Student: What surface does this minibinder cover on its target, an EthD domain-containing protein from Actinomycetes?

The target sequence is MIVLVSLLRRLPELTAAQFTAHHREHHAPLFASVDEVRRLVRRYTVESPAAVGDLAAPQVDAVVRQWFDDVEAIHELLASDGYRTVVLPDERRFIDHASSTFYVTTELDVPITP

The 71-residue starting binder is SEIYRRLANANFALLMSLQKIWYQVEAQWREIKFSPEGTQAMLEAKARRLAEIEGQERTAHQLYKKYKRLA

Predicted structure:
């Protein structure tokens, strides 16, 4: 199992609040409703910067994680009609893809016991 | 067959490259839009380029689907 990690920056004309509202209220439910997503994505999370006063300002507007069985599943989603006609047009309304970063990871699950 | 699998992979790679170029041109369009030196003619030239790339994306996508099915 692999994770597609997306470090997202908002379009220049948006505020952080506008980006987060669109992402959580419109894009995330839309993404999850697409048949190809439901078939190919095993887990989907959206992480927004938390307001933590003494930490450095956030470098990105969101971290998205999408779990897939393998790289072929990622390619199949990206080339699917559902992604290209439903998901991608909505991404283009709030994400600055040129300044965003995308990469694939593998996880090591290390249990922590008391 | 192997030939159709290779043609499908080539069109997928082309589609991803076109998508990357589309984002680069769209970023240039936005830079012009918010620049005091930007003109309507410059914006329209970028919009035409974006439309050309989108047409090429549709073609690559259609060919990918065709060859994927035949593989």

Tutor: Two binder helices lie across a patch of target helices and neighboring loops, where charged side chains mix with nonpolar ones. All structures and effects on binding here are model predictions, with no experiment behind them. Each variant is compared with the template, meaning the best design so far.

Student: What does E57L do in the binder's second helix?

Tutor: It ranks far lower. Binder E57 forms a salt bridge with target R84, which leucine cannot do. The variant has no reliable placement on the target, though, so whether that bridge explains the drop is uncertain.

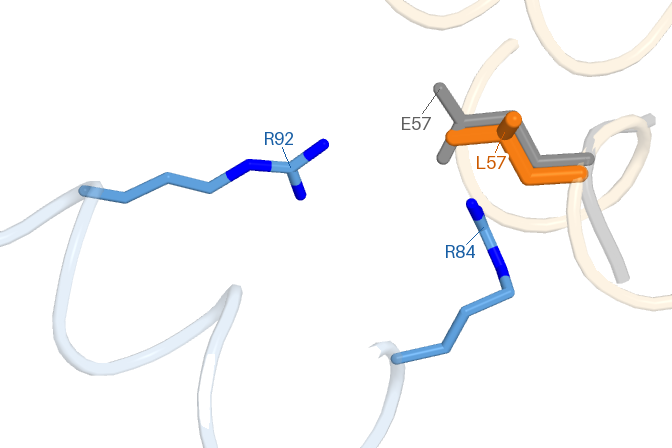
E57L laid onto the earlier pose, with the old side chain gray, the new one orange, and target R84 and R92 blue. The close-ups each come from a single predicted structure, whose polar contacts are dashed; a bond that most other predictions lack is treated as absent in the text.

Student: And E26Q, in the first helix?

Tutor: It ranks about the same. Neither glutamate nor its neutral counterpart holds a lasting contact with the target, so there seems little to gain or lose. The starting design remains the template.

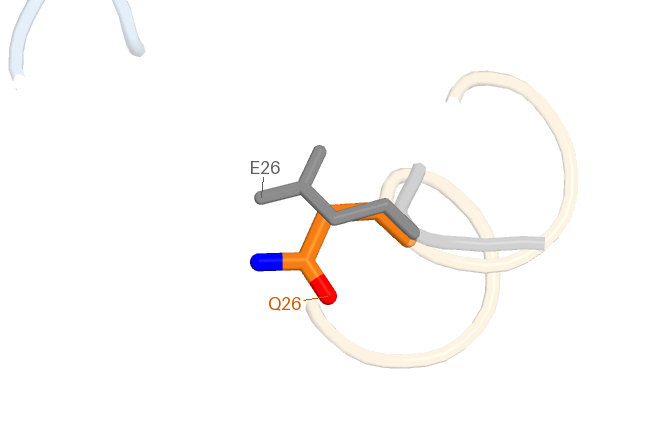
E26Q, with no target residue near enough to draw.

Student: How does H61L fare in the second helix?

Tutor: It comes out about level, so H61 stays. The histidine hydrogen-bonds to the backbone of target A79 and rests against D81 and R84; leucine keeps only packing with A79 and R84. Elsewhere, binder F12 shifts from target A79 to L78, binder Y23 gains a hydrogen bond to target R92, and binder E57 loses its bridge. These changes may offset one another.

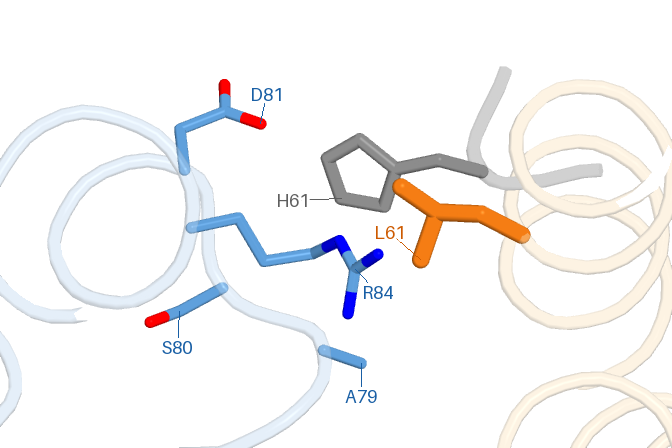
H61L beside target A79, S80, D81 and R84.

Student: What about L15M together with R30K, both in the first helix?

Tutor: The pair falls far behind in the prediction. In the template, binder L15 lies against target R84, while binder R30 touches target L11 and pairs with E13. Both edits look conservative, yet no dependable complex emerges, and neither can be blamed alone.

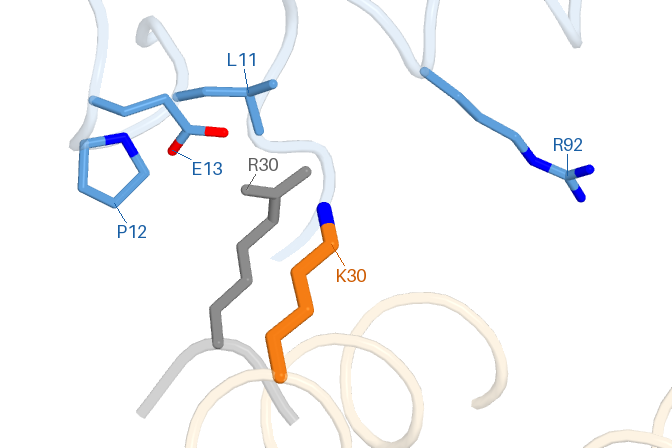
R30K near target L11, P12, E13 and R92.

Student: What happens with Q19D, in the same helix?

Tutor: It ranks higher and becomes the template. Glutamine hydrogen-bonds to target R84, whereas aspartate forms salt bridges with both R84 and R92. A negative charge between these arginines plausibly explains the gain. Binder R30 also picks up target P12, and binder E57 loses its bridge to R84, so that particular pairing appears dispensable.

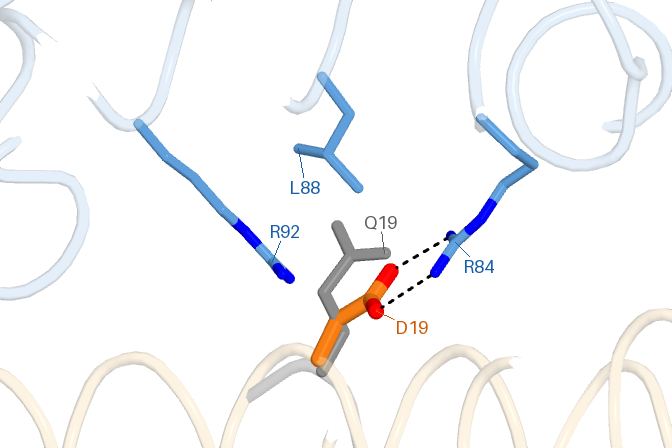
Q19D among target R84, L88 and R92.

Student: And F34D, farther along that helix?

Tutor: It is predicted to bind worse. Phenylalanine only grazes target E13, and aspartate makes no persistent contact. So small a loss hardly explains the result, although placing an acid near E13 may be unfavorable.

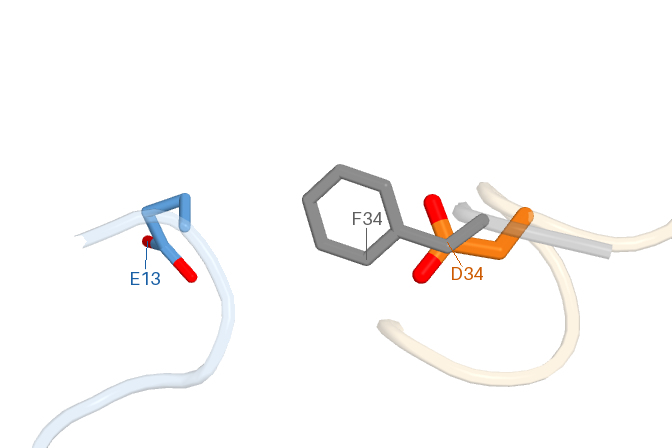
F34D beside target E13.

Student: How does Y23A, also in the first helix, compare?

Tutor: It comes out ahead, and A23 joins D19 in the template. Tyrosine leans on target R92 and H97, while alanine sits against H97 and A98. The small side chain may let the helix settle more comfortably here, and alanine also favors helical structure.

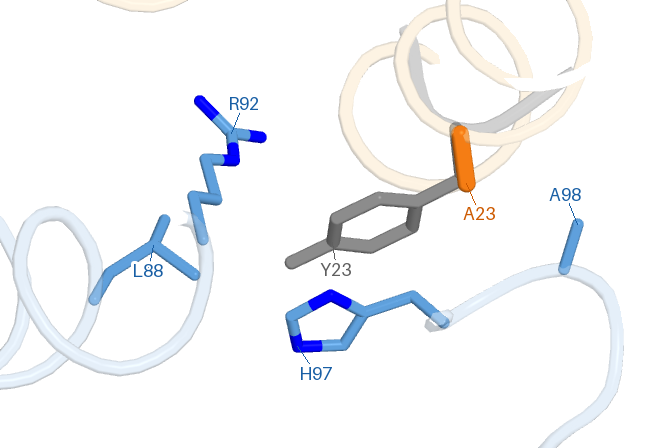
Y23A with target L88, R92, H97 and A98.

Student: What if D19I is combined with R30L?

Tutor: That variant ranks far lower, with no convincing bound arrangement. Binder D19 bridges target R84 and R92, and in this template binder R30 touches target L11 and P12 and pairs with D96. Nonpolar replacements cannot form those salt bridges, a likely cost, but each edit's share is unknown.

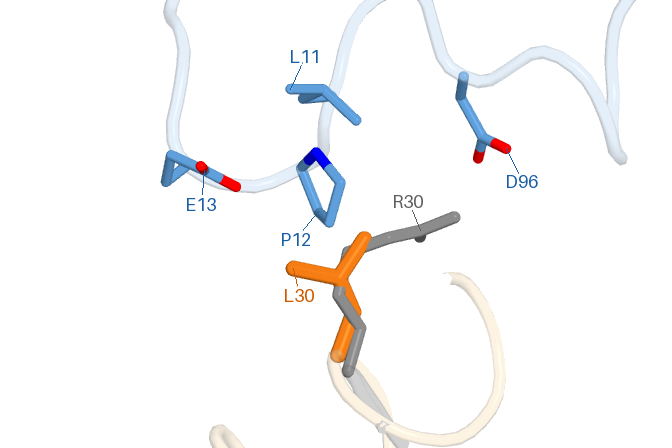
R30L near target L11, P12, E13 and D96.

Student: What does L15Y do by itself?

Tutor: Predicted binding is much worse. Binder L15 fits against target R84, and with tyrosine the binder finds no clear position. Perhaps the larger, rigid ring crowds a space that suits leucine.

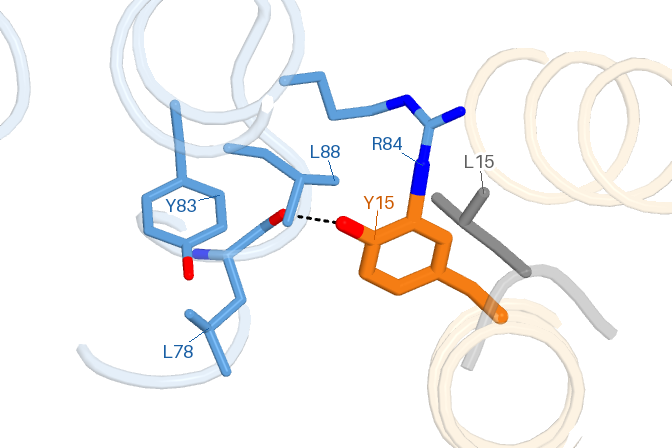
L15Y among target L78, Y83, R84 and L88.

Student: And F12G in the first helix with E54G in the second?

Tutor: They come out far behind, leaving the docking uncertain. Binder F12 covers target H75 and A79, while binder E54 just brushes target R92. Glycine removes those side chains and tends to destabilize helices, so lost packing, a looser fold or both could be responsible.

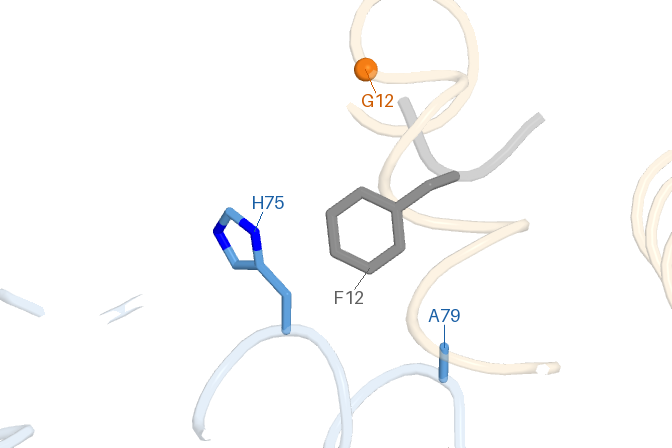
F12G laid onto the earlier pose, by target H75 and A79.

Student: How does E26Q behave on the current template?

Tutor: Again the ranking hardly moves. Binder E26 now sits near target D96, another negative charge. Glutamine removes that pairing of like charges and lightly touches target L11 and R92, but with no evident benefit, so E26 stays.

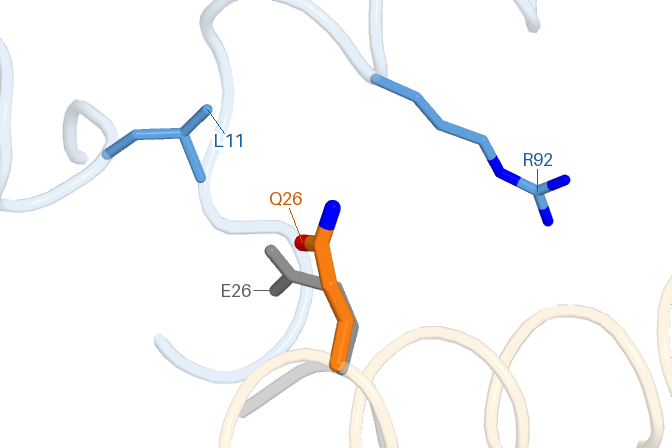
E26Q near target L11 and R92.

Student: What about W22D, in the first helix?

Tutor: It ranks far lower. Binder W22 lies against target R92, and a broad aromatic ring is a good partner for arginine. Aspartate offers an opposite charge but little surface, and the prediction yields no trustworthy complex.

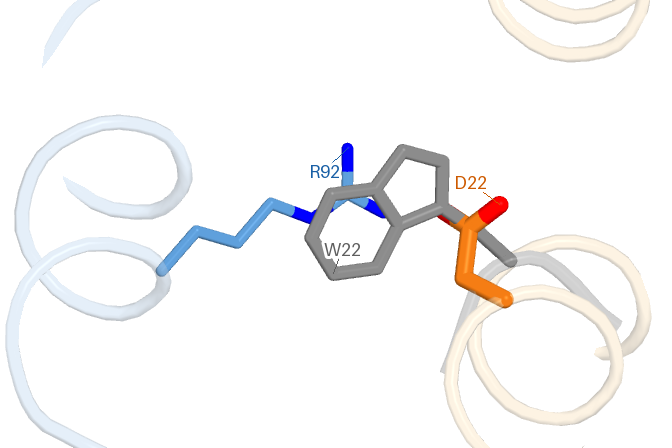
W22D laid onto the earlier pose, beside target R92.

Student: And W22K?

Tutor: It too falls far behind, without a settled placement. Lysine would put a positive charge where the ring meets target R92. Since both charges fare badly, losing the tryptophan's packing is the likelier shared cause.

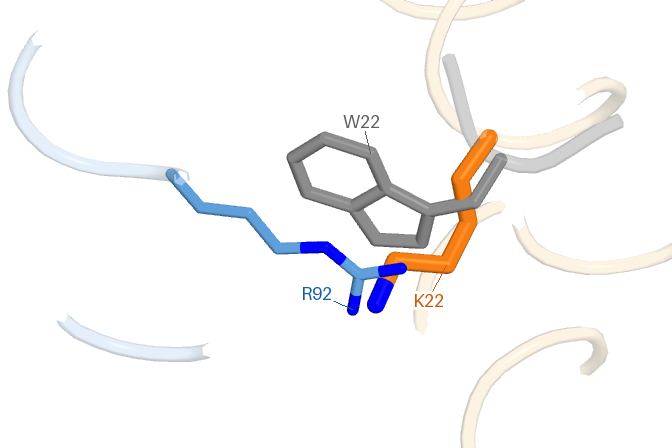
W22K laid onto the earlier pose, beside target R92.

Student: What comes of I21E with R30Y, both in the first helix?

Tutor: This variant is predicted to bind better, and both edits enter the template. Binder position 21 has no regular target contact before or after. At position 30, tyrosine gives up arginine's bridge to target D96, keeps L11 and P12, and adds packing and a hydrogen bond with E13. That points toward the tyrosine, though this pair alone cannot separate the edits.

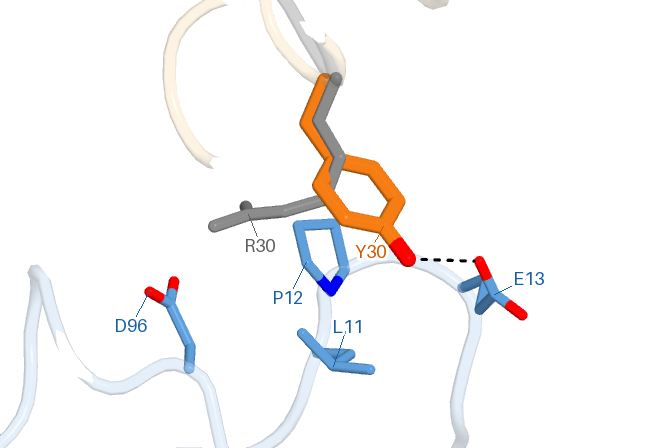
R30Y with target L11, P12, E13 and D96.

Student: What does Y30R do, with E21 left in place?

Tutor: It ranks lower, so Y30 stays. Arginine recovers the bridge to target D96 but loses the E13 contacts. This isolates position 30 and supports crediting tyrosine, whose ring and hydroxyl seem to suit this partly nonpolar, partly polar loop.

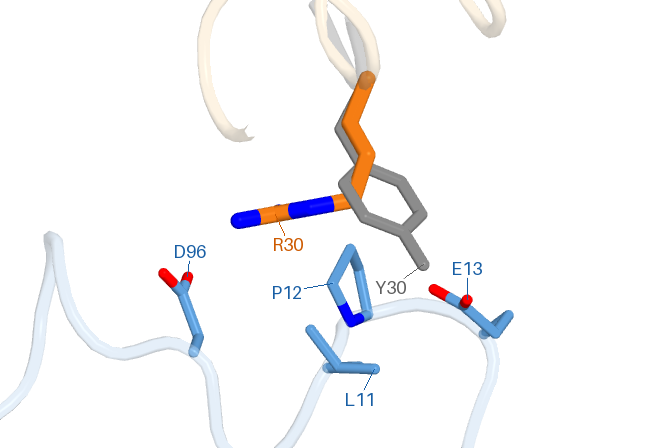
Y30R with target L11, P12, E13 and D96.

Student: How about nearby Q28E?

Tutor: The prediction is essentially unchanged, and the template keeps Q28. Neither side chain engages the target consistently, which probably explains why the added charge matters so little.

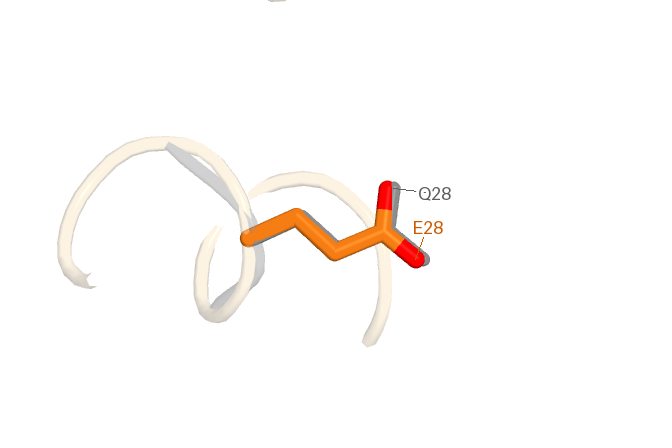
Q28E, with no target residue close enough to show.

Student: And F12Q together with E57D?

Tutor: They rank far lower, and no binding mode is well defined. In the template, binder F12 rests on target H75 and A79, and binder E57 now bridges to target R92. Glutamine removes the aromatic surface and aspartate shortens the acid's reach; either or both could matter.

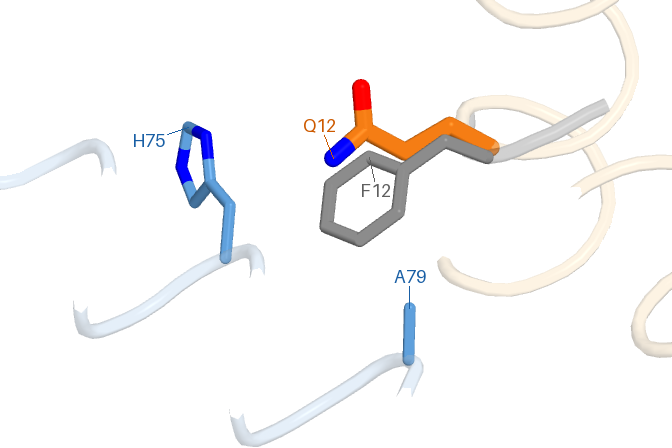
F12Q laid onto the earlier pose, by target H75 and A79.

Student: Which design ranks highest overall?

Tutor: The template carrying Q19D, I21E, Y23A and R30Y. It ranks far above the start, and its interface is predicted with confidence.

Its sequence is SEIYRRLANANFALLMSLDKEWAQVEAQWYEIKFSPEGTQAMLEAKARRLAEIEGQERTAHQLYKKYKRLA

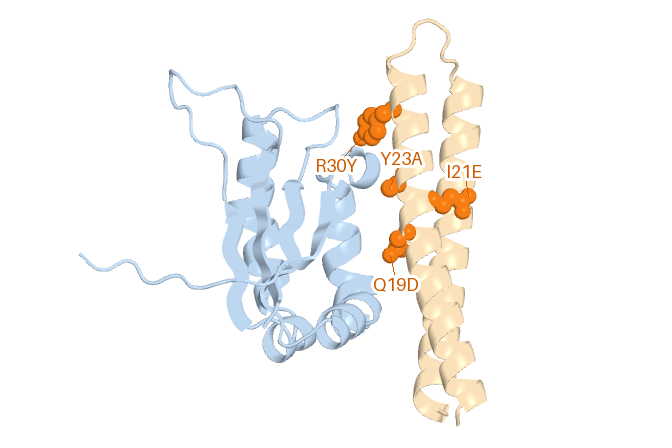
The whole final complex, with the target pale blue, the binder pale orange, and side chains that differ from the start as orange spheres.

Student: So what does this target want from a binder?

Tutor: The predictions favor surrounding target R84 and R92 with both acids and packing surface. On the binder, that means aspartate at 19 reaching both arginines, glutamate at 57, leucine at 15 and tryptophan at 22. They also prefer a small alanine at 23, against target H97 and A98, and tyrosine over arginine at 30, along the target loop from L11 to E13.

Binder F12, M16 and Y64 supply nonpolar surface over target H75, L78 and A79, while binder H61 and K65 meet target D81. Support here is thinner: M16, Y64 and K65 are never varied, F12 changes only alongside other edits, and leucine does about as well at 61.

The predictions argue against aspartate or lysine at 22, tyrosine at 15, leucine at 57 and aspartate at 34, and they suggest caution about removing the ring at 12. An acid near an arginine is favored at 19 and strongly disfavored at 22, so consider what packing a side chain provides before trading it for a charge.